Mutations in a minibinder directed at a Desulfarculaceae phosphohydrolase

A phenylalanine immediately following two acidic residues marked the site addressed on the target, a phosphohydrolase from Desulfarculaceae. A 63-residue minibinder was mutated in steps, each built on and compared with the current lead. All structures and binding effects were computed, and would need experimental confirmation.

Target sequence: MAEPYLGFRPDTPLPSVDQIRELWDEFAMLDNIREHSLVVCGVALRLADWLSESGLGLNRRAVEAGALLHDIAKTMCLGQKCRHDLEGGRIMQEMGYGELAYLVSNHVLLPPEQPLDETMVVNYADKRVTHDQLVSLPERFAYITQRYGRGDPALEARIALGLERARQAESLIFTHIDHGRAPADLTPRTVTL

Starting binder: MRRLTPRARRLYEAVLKQLAKIAKDDEFSEKAKRFERNGGSAKASNAILQALVDALGDKVQDF

In the starting model, binder helix 1 lay against target E26, F27, T75, M76, G79 and Q80. Helix 3 met target D25, A28, L30 and D31, and the C-terminal loop reached target L30, I33, K74, L78 and R147.

Step 1. There was reason to expect that L49F with Q50R, both in helix 3, made binding much weaker. Binder L49 had grazed target A28 and L30, while Q50 had rested on L30 and D31 and hydrogen-bonded to the D31 backbone. The variant could not be placed reliably. Two larger side chains may have crowded this surface, but their effects were not separated.

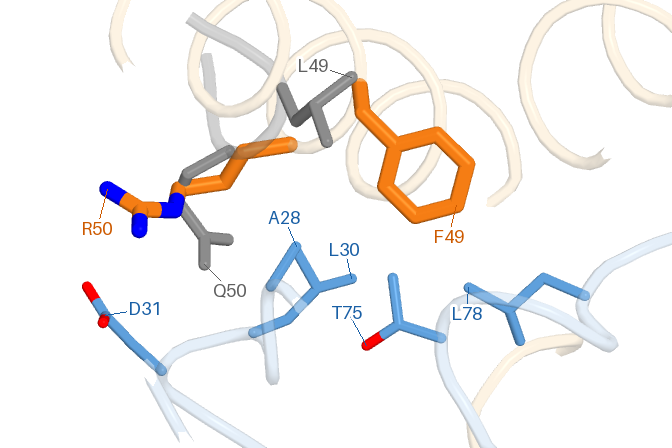
Binder mutations L49F and Q50R near target A28, L30 and D31, with old side chains gray, new ones orange and target residues blue. Here and below, any dashes link polar atoms that lie close in one sampled model; only those that persist from model to model count as bonds in the text.

Step 2. For K43E in helix 3 with F63Y at the C terminus, the predicted consequence for complex formation was a large loss. Binder K43 had lain at the edge of target D25, and F63 against L30, I33, K74 and L78. No dependable complex emerged. Repulsion from D25, a hydroxyl in a largely nonpolar patch, or both could have been responsible.

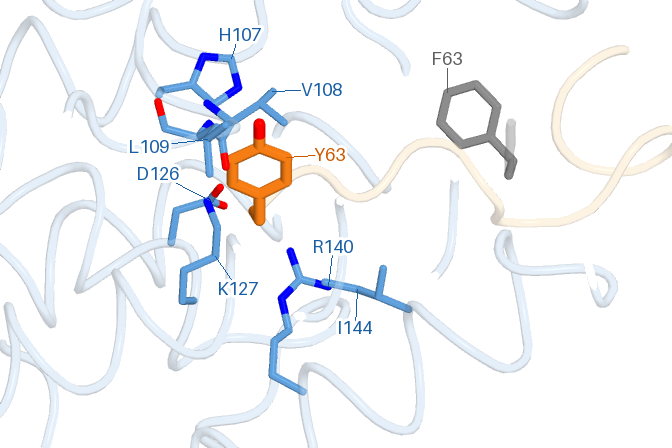
Binder F63Y, overlaid on the earlier design's pose, with target H107, V108, L109 and I144.

Step 3. The binder with L11I in helix 1 was a stronger predicted hit than the current lead, and replaced it. Binder I11 kept the leucine's contacts with target F27 and M76 and added A28. The binder also shifted: its A8 formed a backbone-to-backbone hydrogen bond with target E26, its Y12 met A28, and its F63 left L78. Branching nearer the backbone may have suited this hydrophobic patch better.

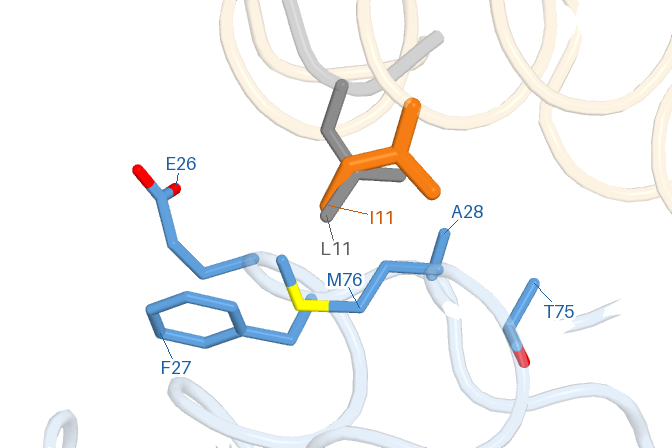
Binder L11I beside target F27, A28 and M76.

Step 4. The A8E variant was assessed next, and its modelled binding was far weaker than that of the current lead. Binder A8, in helix 1, had sat close enough to target E26 for their backbones to hydrogen-bond. With glutamate, no reliable arrangement was found, plausibly because a longer, negative side chain fitted poorly beside target D25 and E26.

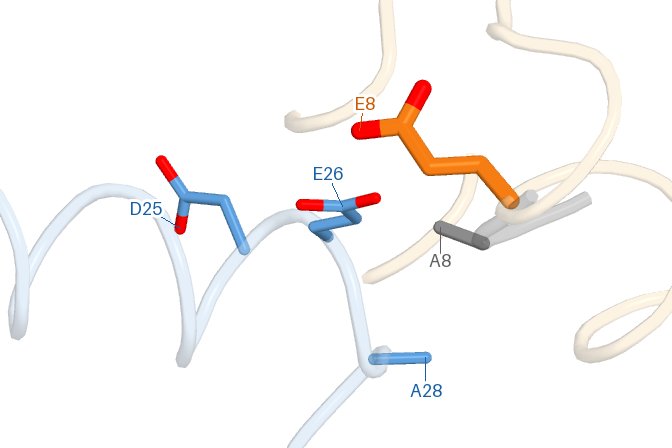
Binder A8E beside target D25, E26 and A28.

Step 5. R7E, also in helix 1, was expected to weaken binding greatly. Binder R7 had lain against target E26 and F27 and formed a salt bridge with E26. The variant's position was uncertain, consistent with charge reversal turning that attraction into repulsion.

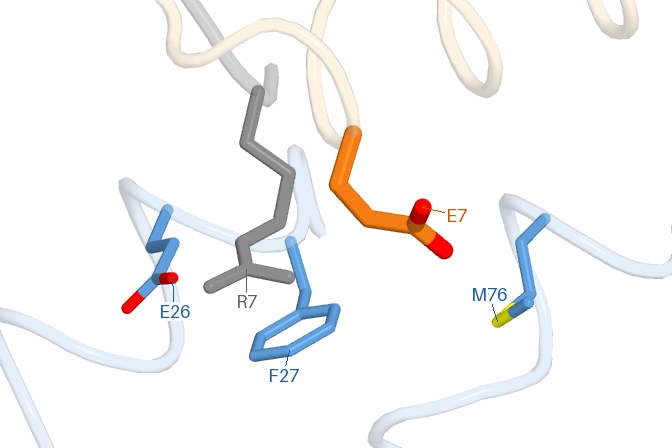
Binder R7E with target E26, F27 and M76.

Step 6. N46R in helix 3 and Q61P in the C-terminal loop brought a computed gain in complex formation, and both were carried forward. Binder N46 had contacted target L30 and D31; R46 kept L30, formed a salt bridge with D31 and lay against R34 despite their like charges. Binder P61 settled on target G79, where glutamine had made only glancing contacts. Elsewhere, binder V15 met target T75 and the V60 backbone hydrogen-bonded to R147, while binder R2 left D25. The new charge pair and a stiffer loop may both have helped, but neither mutation was tested alone.

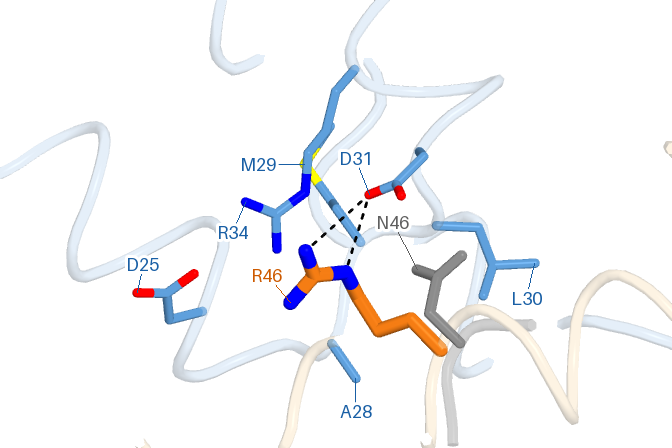
Binder N46R near target L30, D31 and R34.

Step 7. With V60A and F63D in its C-terminal loop, the binder was a much weaker predicted hit than the current lead. Binder position 60 lost its backbone hydrogen bond to target R147, whereas position 63 kept its own to Y148. Binder D58 lost a salt bridge with R147 and binder R46 left L30, although P61 gained target L78. A looser hold on R147 was a plausible cause, attributable to neither mutation individually.

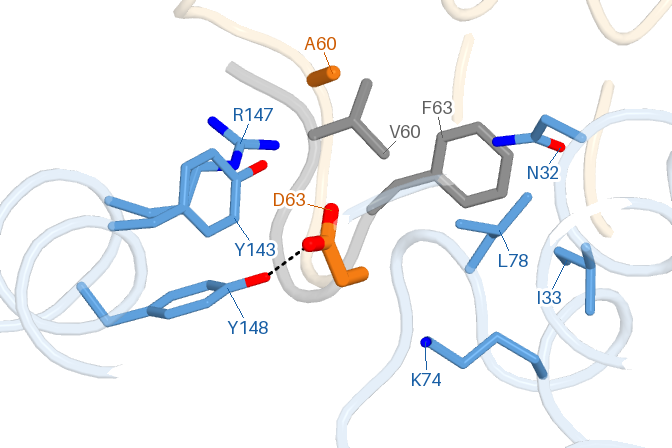
Binder V60A and F63D with target K74, L78, R147 and Y148.

Step 8. For the Q50M variant, computed binding fell far below that of the current lead. Binder Q50, in helix 3, had by now come to rest against target N32, and methionine yielded no trustworthy complex. Methionine is similar in length but lacks the amide, suggesting that polarity mattered here.

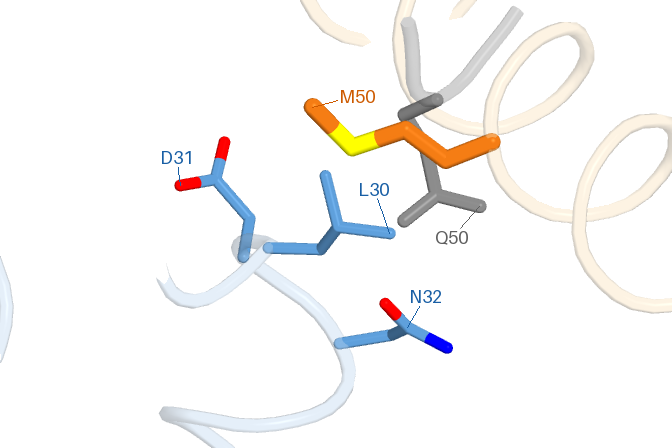
Binder Q50M near target L30, D31 and N32.

Step 9. There were grounds to expect that R46E made binding much weaker. The mutation removed the binder arginine that had paired with target D31 and contacted L30 and R34, and the binder could no longer be positioned with confidence. Any attraction to R34 apparently failed to offset placing an acid near D31.

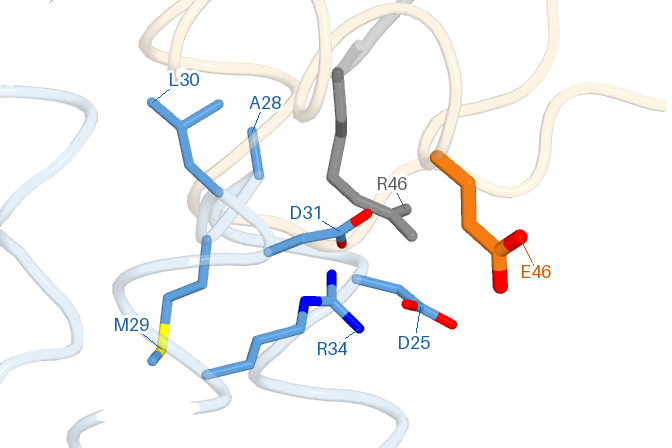
Binder R46E, overlaid on the earlier design's pose, with target L30, D31 and R34.

Step 10. The predicted consequence of Q50L was a large loss in complex formation. Binder Q50 had contacted target N32, and leucine, like methionine, left the complex poorly defined. The two results supported the inference that a nonpolar side chain did not suit this polar neighbour.

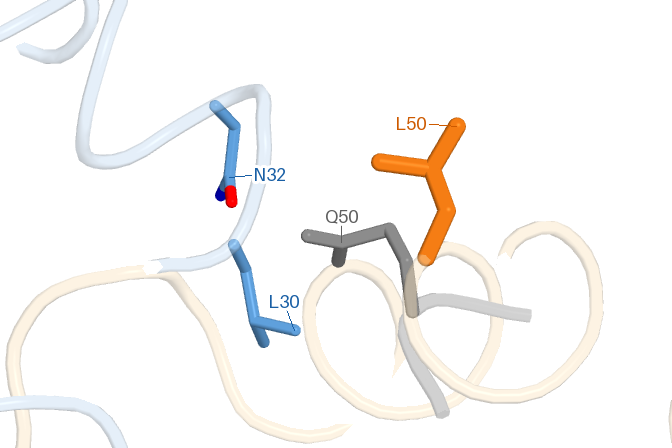
Binder Q50L beside target L30 and N32.

Step 11. The binder carrying Q18R in helix 1 was a stronger predicted hit and became the current lead. Binder R18 retained the glutamine's contacts with target G79 and Q80 and added hydrogen bonds to the backbone of M76 and L78, while binder V15 lost T75. The long side chain probably brought its hydrogen-bond donors within reach of carbonyls exposed at the end of the target helix.

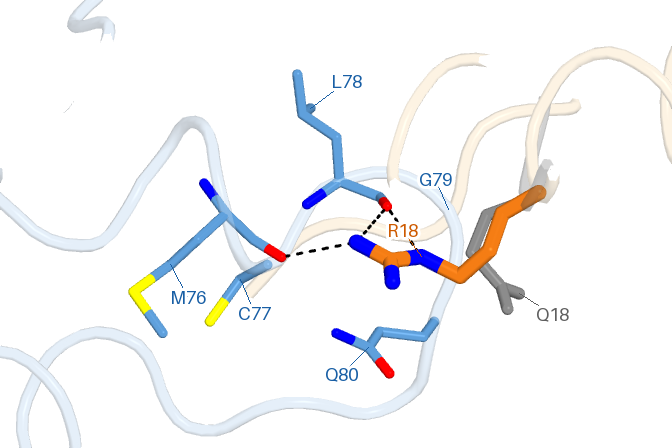
Binder Q18R with target M76, L78, G79 and Q80.

Step 12. When the R18A variant was assessed, its modelled binding was far weaker than that of the current lead. Alanine kept target G79 but lost Q80 and the hydrogen bonds to M76 and L78. Binder A8 also lost its hold on target E26 and A28. New contacts from binder T5, Y12 and V15 did not compensate, supporting a role for the arginine's reach and hydrogen bonding.

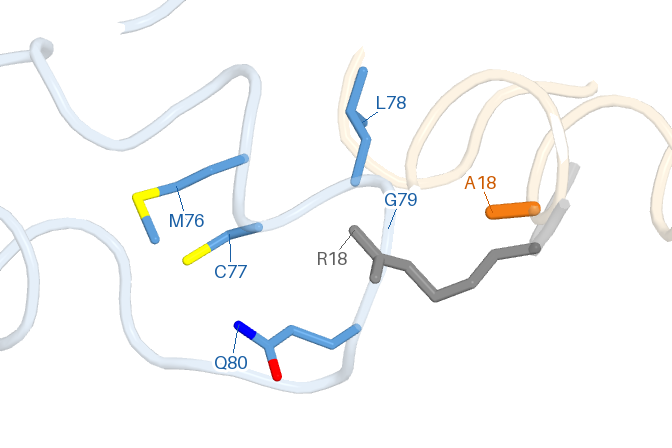
Binder R18A with target M76, L78, G79 and Q80.

Step 13. R46D was expected to make binding much weaker. Binder D46 contacted target L30 and D31 and hydrogen-bonded to the D31 backbone, but the salt bridge gave way to a close pair of negative charges. Binder R2 formed its own salt bridge with D31, close to the like-charged R34, and binder R18 lost G79. As with glutamate, repulsion from target D31 was the likely cost.

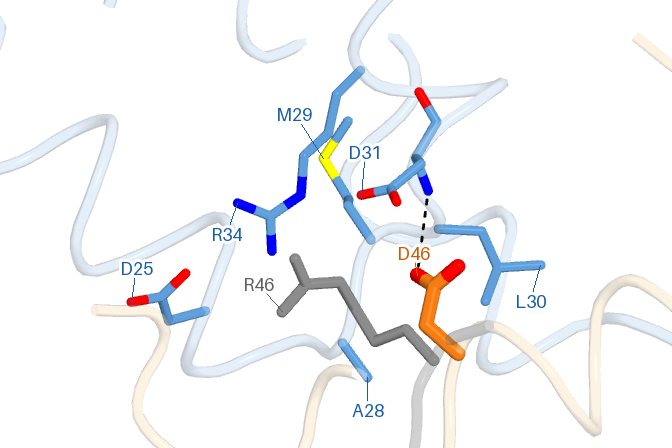
Binder R46D near target L30, D31 and R34.

Step 14. For T5K in the N-terminal loop, the computed effect on complex formation was a loss. Binder T5 had hydrogen-bonded to target E26; lysine instead lay along D25 and E26 and formed a salt bridge with E22. Binder Y12 gained target A28 and T75, while V15 lost M76. The added contacts evidently did not help, and the cause of the loss remained unclear.

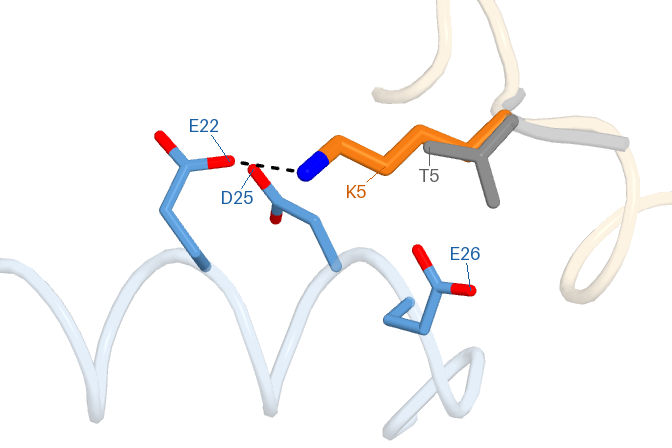
Binder T5K beside target E22, D25 and E26.

Step 15. The binder with T5Q was predicted to be a hit comparable to the current lead, which was retained. Glutamine lost the hydrogen bond to target E26 and only brushed E22, D25 and E26, while binder A8 gained contact with E26. The threonine's hydrogen bond therefore seemed dispensable, and its loss alone was unlikely to explain the lysine result.

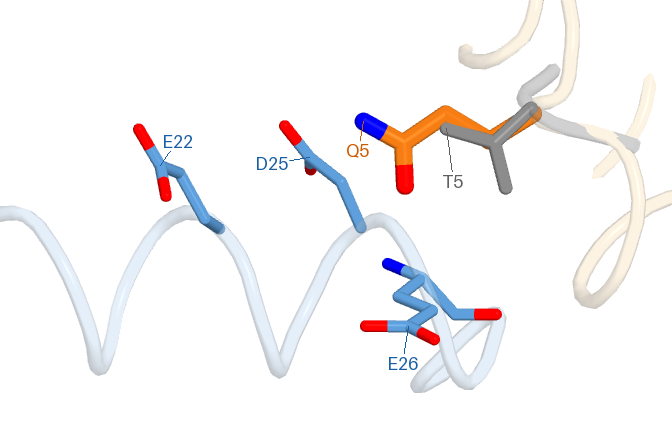
Binder T5Q beside target E22, D25 and E26.

Step 16. The I11L variant restored the starting residue, and its predicted binding was weaker than that of the current lead. Both side chains contacted target F27, T75 and M76. With leucine, however, binder A8 lost target A28, V15 lost M76 and V60 lost its backbone hydrogen bond to R147, although T5 gained packing against E26. As in step 3, isoleucine appeared to influence how the wider interface was seated.

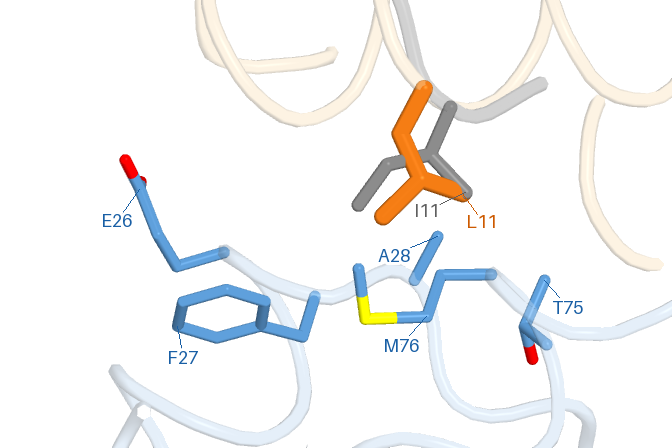
Binder I11L with target F27, T75 and M76.

The best design overall was the lead from step 11, which carried L11I, Q18R, N46R and Q61P. Its predicted binding was far better than that of the starting binder, and its interface was modelled with confidence.

Final binder: MRRLTPRARRIYEAVLKRLAKIAKDDEFSEKAKRFERNGGSAKASRAILQALVDALGDKVPDF

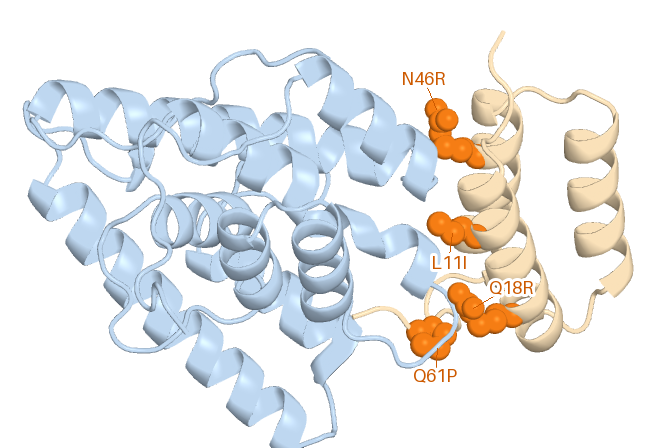
The whole final complex, with the target pale blue, the binder pale orange and the side chains that differ from the start as orange spheres.

In helix 1, the predictions favored isoleucine over leucine at binder position 11, against target F27, T75 and M76, and arginine at 18 to hydrogen-bond to the backbone of M76 and L78. They also favored keeping binder R7 paired with target E26, and the small A8 close to the target backbone. In helix 3, they favored arginine at 46 opposite target D31, and glutamine at 50, which hydrogen-bonded to target N32 in the final model. The C-terminal loop held target R147 through binder D58, D62 and the V60 backbone, with P61 on target G79, although the proline's separate contribution was unknown. Binder position 5 tolerated glutamine but fared worse with lysine.

The predictions strongly disfavored acidic side chains at binder positions 7, 8 and 46, which faced acids on the target, and nonpolar replacements at 50. Shortening R18 to alanine was similarly costly, as were the pairs L49F with Q50R, K43E with F63Y, and V60A with F63D. The favored binder combined a well-fitted hydrophobic contact at target F27 and M76 with hydrogen bonds to the nearby backbone and charges complementary to target E26, D31 and R147.